# Minibinder designs against bacterial methionine aminopeptidase

Target, bacterial methionine aminopeptidase: MITKKKPEEIERLRKGGRILARILRETKEYAKPGMSTGDLEVYAHGLTLKYGVEPTLLGYHPVFADFPYPACMCISVNDTVQHGVPRDDEILADGDIINLDMSIGYEGMIVDSGITFGLGTITQREEELLKVTREALKEGIKAAKPGNRIGDISHAIETYIRRYGLGIVEDLAGHGVGYKNHEEPMIPNLGKAGTGPAIQVGHVYAIEPITTIGSPDVLYDDEGDGYSIFTADGSKSAHFEHTVVITEKGAEIMTQE

Starting minibinder: GRDFTDDEFEKLLIAVRIARYVLRENGLENLLKGLSFEIEYDGDDLIVYLFLDGRDEDVSNRNSLRIYVDDGVRDFDIDYRDFR

Computed backbone of the complex, before any changes:
Amino acid sequence: MITKKKPEEIERLRKGGRILARILRETKEYAKPGMSTGDLEVYAHGLTLKYGVEPTLLGYHPVFADFPYPACMCISVNDTVQHGVPRDDEILADGDIINLDMSIGYEGMIVDSGITFGLGTITQREEELLKVTREALKEGIKAAKPGNRIGDISHAIETYIRRYGLGIVEDLAGHGVGYKNHEEPMIPNLGKAGTGPAIQVGHVYAIEPITTIGSPDVLYDDEGDGYSIFTADGSKSAHFEHTVVITEKGAEIMTQE
Amino acid sequence: GRDFTDDEFEKLLIAVRIARYVLRENGLENLLKGLSFEIEYDGDDLIVYLFLDGRDEDVSNRNSLRIYVDDGVRDFDIDYRDFR
Repeated sequence: MITKKKPEEIERLRKGGRILARILRETKEYAKPGMSTGDLEVYAHGLTLKYGVEPTLLGYHPVFADFPYPACMCISVNDTVQHGVPRDDEILADGDIINLDMSIGYEGMIVDSGITFGLGTITQREEELLKVTREALKEGIKAAKPGNRIGDISHAIETYIRRYGLGIVEDLAGHGVGYKNHEEPMIPNLGKAGTGPAIQVGHVYAIEPITTIGSPDVLYDDEGDGYSIFTADGSKSAHFEHTVVITEKGAEIMTQE
Repeated sequence: GRDFTDDEFEKLLIAVRIARYVLRENGLENLLKGLSFEIEYDGDDLIVYLFLDGRDEDVSNRNSLRIYVDDGVRDFDIDYRDFR
């Protein structure tokens, strides 16, 4: 059952979304070569205390995992696609591509958002990876309106990315959000227009295209940290994500300052 | 949220790092999701406390952790409050 959120819940999503956007921006601004992903995690954890929000990923235990997620923020560097577990021995360097992905709770409502950025100087191809993924998210959000179906979001994302010859990671998908970290529906990053559940006013979605420079295939770190996902060919990956609320006029982005 | 000075926030980060280390070393990392904090001045000294578990209204909480970070940024004391 895809839930419709009430007006007061949507206002909490908007306030929480503004705070999450600020946490992501401040953490990005804090990041410098020589720091570890563990340093960024501590910083983000401190920001949740400063802004009075719940770090909803910390201790989250999905059915596929052997233990609860051990961090407030997923930090995925270069060929780590998603769910990168922050570590004190993972040192950031000039030229890295870094994804920050976080969920927070504000007055009982959860928002989810992610950004990818380059640390220092990155290549022209890497700049394209970031730009295309960011723009694909905008195209998906534009398609997220009453009268459309989930497949319309997926199709908009896929069609845009394919113009640039980038890989689209299929193993991960957007999702409903608001009461829980993950709710129905699943929102794939590729698919056929006009398919899937109907998009309705009051629905809340996390839309999150994930791209690769090379192969779209991934590997799971089952024998390592149990969460990290890598590109199979070692190529760099990008991810951008917003939580949106469906209004009569289309999607309103919650996770913005 | 409240306005933090840069010094207050840096001390909070130190306290968070210590709490994460101590709790993990003792098999108590599940308590990290319930942290709360207080900031106090003892004269001119700025003190940041972290408390375990978001149920800090329960003064009989048996697993209290109090991390004291004073002026000087890199100085700290850990005060385990064993079931106040």

All structures and effects on binding described here are computed predictions, not measurements.

## Helix 1 and its flanking contacts

Design 1 is the F4H/L13Y/L35F mutant of the starting binder, and its predicted classification is strongly affinity-reducing. In the starting complex, binder F4 lies against target K50, binder L13 rests on target Y43, and binder L35 only grazes target H45 and L49. The mutant cannot be placed reliably on the target, so there are no new contacts to explain the loss or single out a mutation. The starting binder remains the current lead.

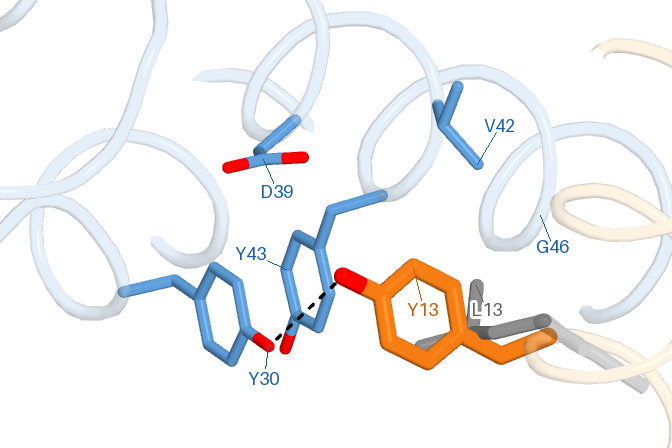
L13Y near target Y30, D39, V42, Y43 and G46, with the old side chain in gray, the new one in orange and target residues in blue. Each close-up shows one of several predicted models, with close polar atoms joined by dashes; the text follows the consensus of the predictions, so the two can differ.

What is modeled in design 2 is L13I/K33W/L35F, and it appears to impair binding. Binder I13 keeps the contact with target Y43, and W33 spreads from target L58 onto G59 and P68, while binder F35 hardly reaches the surface. Binder G1 also gains a backbone hydrogen bond with target Y51. These contacts do not explain the decline, but they show that touching more of the target need not help.

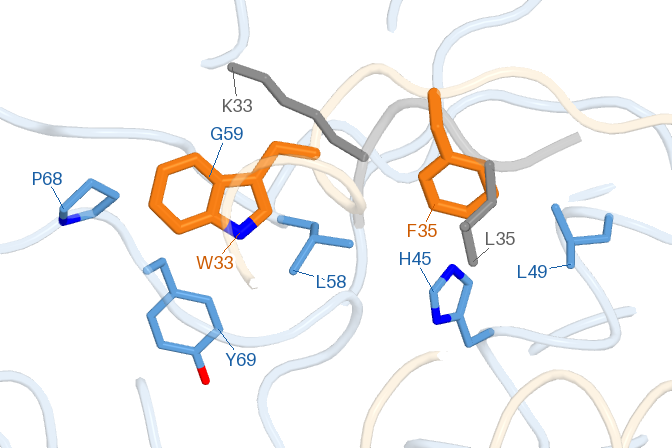
K33W and L35F with target H45, L49, L58, G59, P68 and Y69.

In design 3, L13G is predicted to be very unfavorable for binding. The leucine sits in helix 1 against target Y43, and without it no dependable binding mode emerges. Glycine both removes the hydrophobic side chain and tends to destabilize helices, and either effect could be responsible.

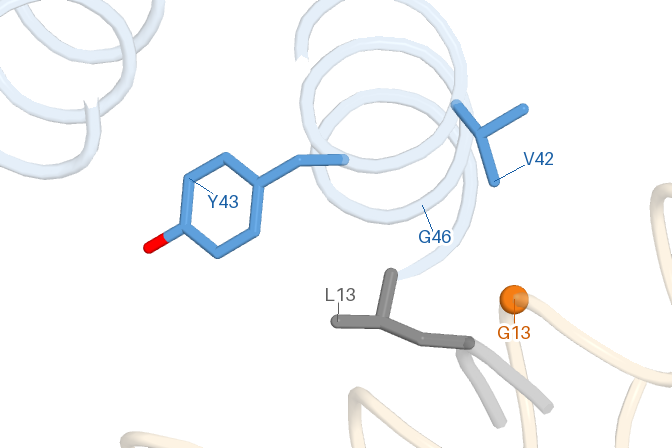
L13G beside target V42, Y43 and G46.

Design 4, the F9Q variant, is predicted to bind far less tightly than the current lead. Binder F9, in helix 1, nestles against target Y43, G46, L47 and K50, whereas glutamine makes only a hydrogen bond to K50. Because target G46 has no side chain, it probably leaves a hollow that a flat, nonpolar ring fills better than a polar amide.

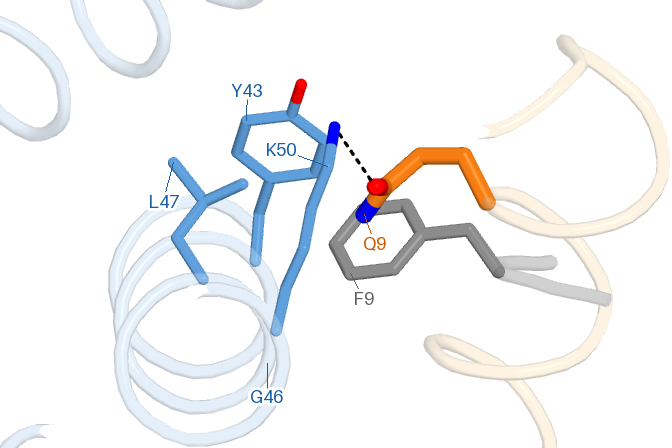
F9Q with target Y43, G46, L47 and K50.

Design 5 is F4W/F9Y/R17H, classified by prediction as strongly affinity-reducing. Binder W4 still meets target K50, and binder Y9 preserves the ring's packing while adding hydrogen bonds to the backbone of target Y43 and L47. Binder H17 stays on target V42 but lacks arginine's salt bridge to target D39. The larger aromatics may fit less comfortably, though their effects cannot be separated from that of R17H.

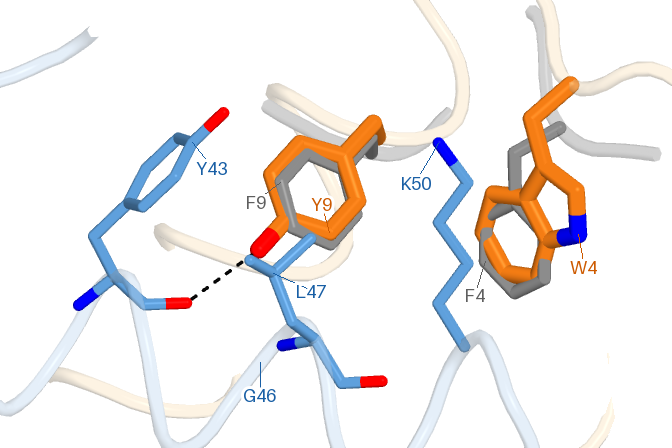
F9Y and F4W alongside target Y43, G46, L47 and K50.

## Helix 2 and the central patch

Design 6 models L32Y, which appears to weaken binding. Binder L32, in helix 2, only brushes target H45 and L58. Tyrosine settles against target L58, but the hydrogen bond from binder R24 to the backbone of target P70 disappears. Accommodating the ring may cost more nearby than it gains locally.

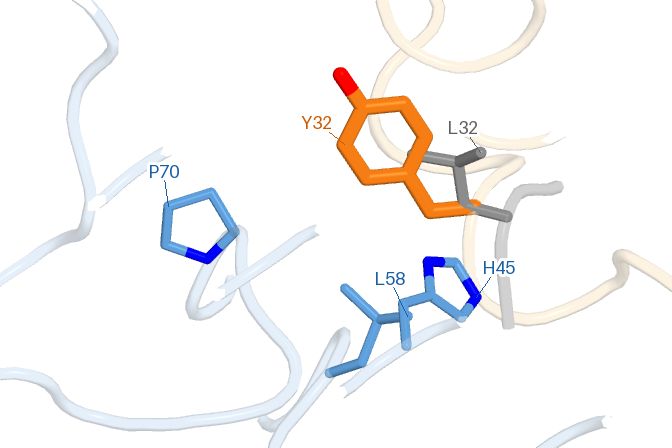
L32Y near target H45, L58 and P70.

F9S, in design 7, is computed to be highly unfavorable for binding. Serine is small and polar, ill suited to covering the surface from target Y43 to K50, and the binder no longer takes a well-defined position. Together with F9Q, this suggests that the binder's F9 ring is an anchor.

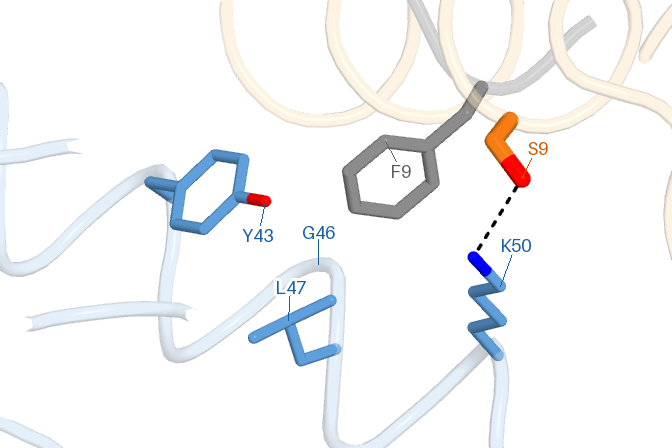
F9S with target Y43, G46, L47 and K50.

In design 8, the modeled complex with the V16Y variant is much less tight than that with the current lead. Binder V16, in helix 1, rests on target H45. Tyrosine contacts target V42 as well and hydrogen-bonds to H45, but binder R20 loses its own hydrogen bond to that histidine and its packing on target E41. The bulky ring seems to make its contacts at the expense of its neighbor one turn along the helix.

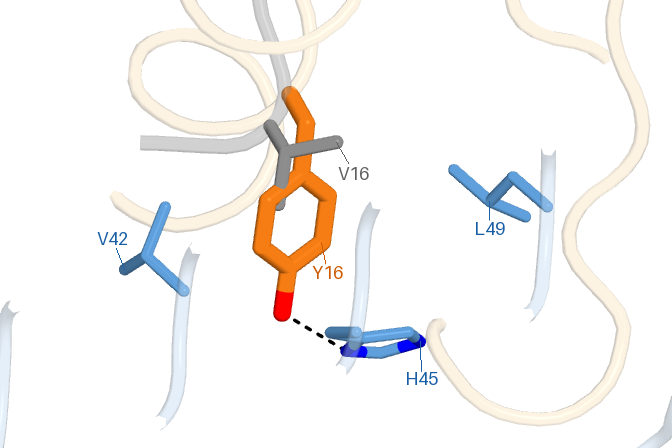
V16Y beside target V42, H45 and L49.

Design 9 carries F4W/V16R/F37M and is predicted to be strongly affinity-reducing. The original residues lie on target K50, H45 and L49, respectively, and the mutant yields no trustworthy arrangement. A long, charged arginine in place of compact valine is a plausible cause, consistent with V16Y, but it is not tested alone.

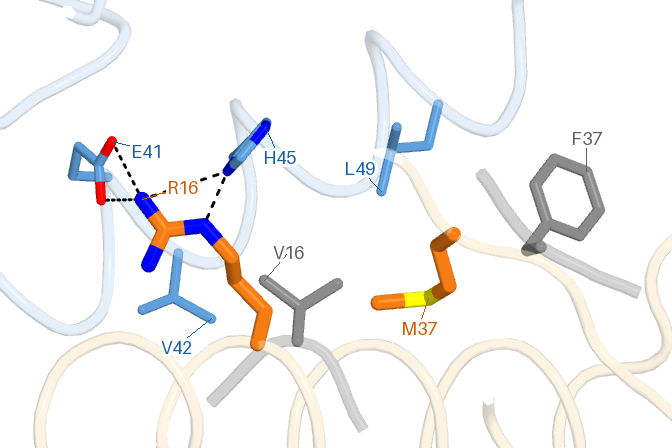
V16R and F37M with target E41, V42, H45 and L49.

## Charged positions at the rim and beyond

The mutation modeled in design 10 is R17D, and it appears to leave binding essentially unaffected. Aspartate still touches target V42 from helix 1, but the salt bridge to target D39 is gone. Tolerance of a charge reversal suggests that this bridge contributes little, as is common for ion pairs exposed to water. The mutation is not carried forward.

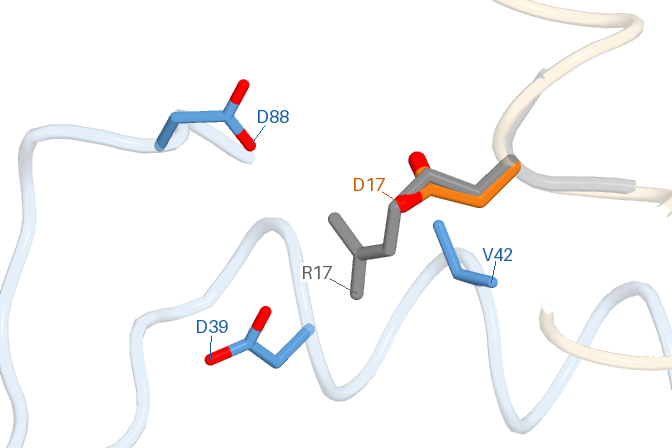
R17D near target D39, V42 and D88.

In design 11, R2M/E29L/L32Y is expected to be unfavorable for binding. Binder position 2 still only skims target K50. In helix 2, L29 reaches target P70 where glutamate had no lasting contact, while binder Y32 does not hold against the target. Binder N30 gains target P68, but binder K33 leaves target L58 and binder R24 loses its hydrogen bond to target P70. That bond is also lost with L32Y alone, hinting at a shared cause.

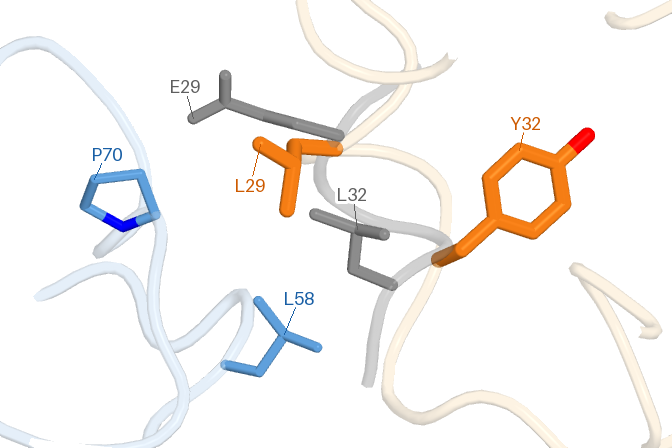
L32Y and E29L with target L58 and P70, the old binder superimposed on the new pose.

Design 12, the R62D variant, is predicted to bind more tightly than the current lead. Neither arginine nor aspartate at this binder loop position makes a persistent contact with the target, so contacts do not explain the gain. An effect on overall charge or loop conformation is possible. R62D is carried forward, and this design becomes the current lead.

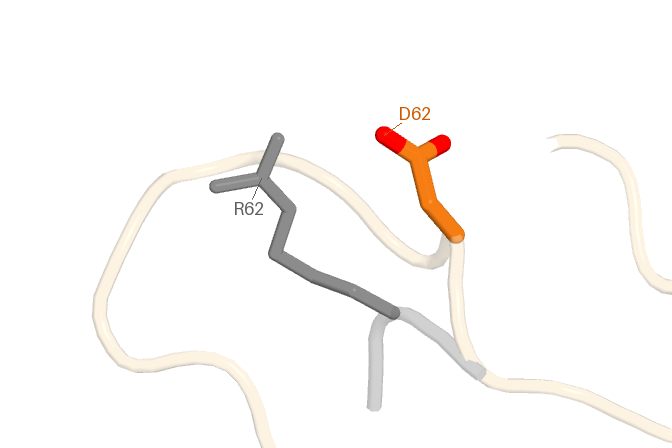
R62D, with no target residue near enough to be drawn.

## Strand 1, helix 1 and the N-terminal loop

Design 13 adds L13S/R20N/L35W to the current lead, and the computed classification is strongly affinity-reducing. No reliable complex emerges. The mutations remove the leucine that covers target Y43 and the arginine that forms a salt bridge with target E41 and a hydrogen bond with target H45, while adding bulk to strand 1. Asparagine is probably too short, and lacks the charge, to replace that arginine. L13G suggests, however, that losing the leucine could be enough by itself.

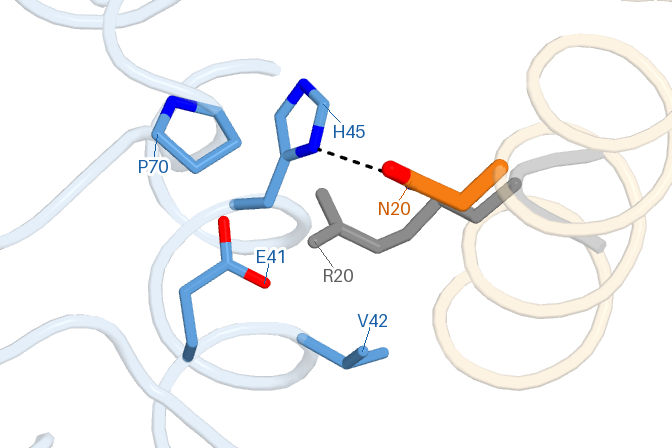
R20N with target E41, V42, H45 and P70.

What is modeled in design 14 is F4E/R24K/L35R, and it appears to impair binding severely. Binder E4 gives up the contact with target K50, binder K24 does not reproduce the hydrogen bond to target P70, and binder R35 merely brushes target E54. The whole binder shifts, and its R20 trades packing on target E41 for a hydrogen bond to the P70 backbone. Loosening both ends of the interface may allow this movement, though no single mutation can be blamed.

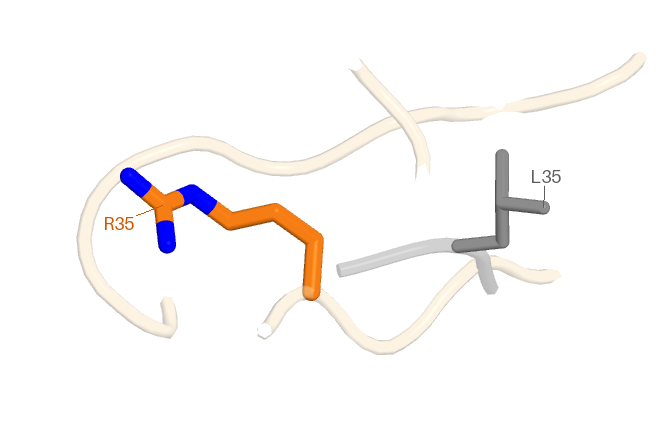
L35R with the old binder superimposed on the new pose and no target residue near enough to be drawn.

In design 15, F4L/N30R/D77T is predicted to be favorable for binding. Binder L4 lies against target K50 as phenylalanine did, and an aliphatic side chain plausibly suits lysine's hydrocarbon stem. Binder positions 30, in helix 2, and 77, in a loop, make no sustained target contact before or after. The contacts do not reveal which mutation helps, and all three are kept.

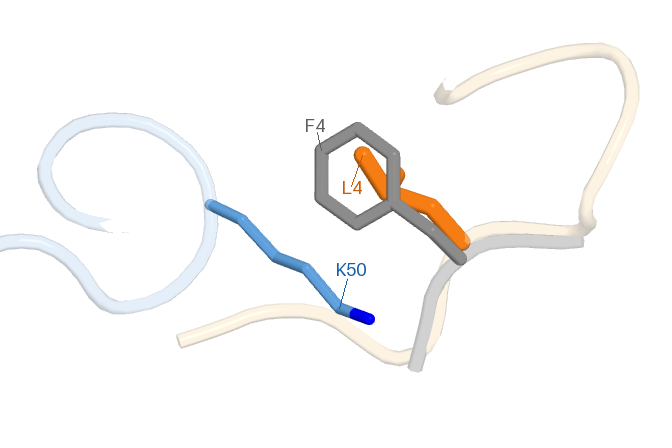
F4L beside target K50.

## The interface as a whole

The best design overall is design 15, which carries F4L/N30R/R62D/D77T and is predicted to bind better than the starting binder, with a confidently modeled interface.

Final sequence: GRDLTDDEFEKLLIAVRIARYVLRENGLERLLKGLSFEIEYDGDDLIVYLFLDGRDEDVSNDNSLRIYVDDGVRDFTIDYRDFR

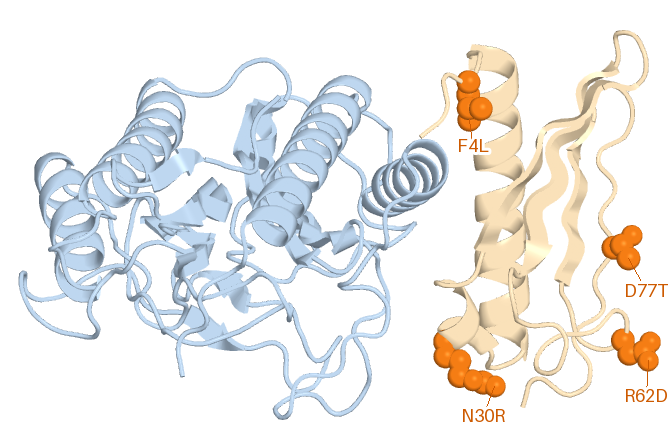
The whole final complex, with the target in pale blue, the binder in pale orange and side chains that differ from the start as orange spheres.

The predictions favor a binder that lays helix 1 along the target helix spanning D39 to Y51. They favor phenylalanine at binder position 9, over target Y43, G46, L47 and K50, with leucine at 13 against target Y43 and a compact valine at 16 against target V42 and H45. Binder L12 and F37 cover target L49, although neither is tested alone, and a nonpolar residue such as leucine at position 4 suits target K50.

Among polar contacts, the favored designs keep binder R20 paired with target E41 and H45, and binder R24 bonded to the backbone of target P70. The salt bridge from binder R17 appears dispensable, and aspartate is preferred to arginine at binder position 62, away from the contact surface. The predictions disfavor glutamine or serine at binder position 9, glycine at 13, and bulky replacements at 16 or 32 that gain a contact while displacing an existing hydrogen bond.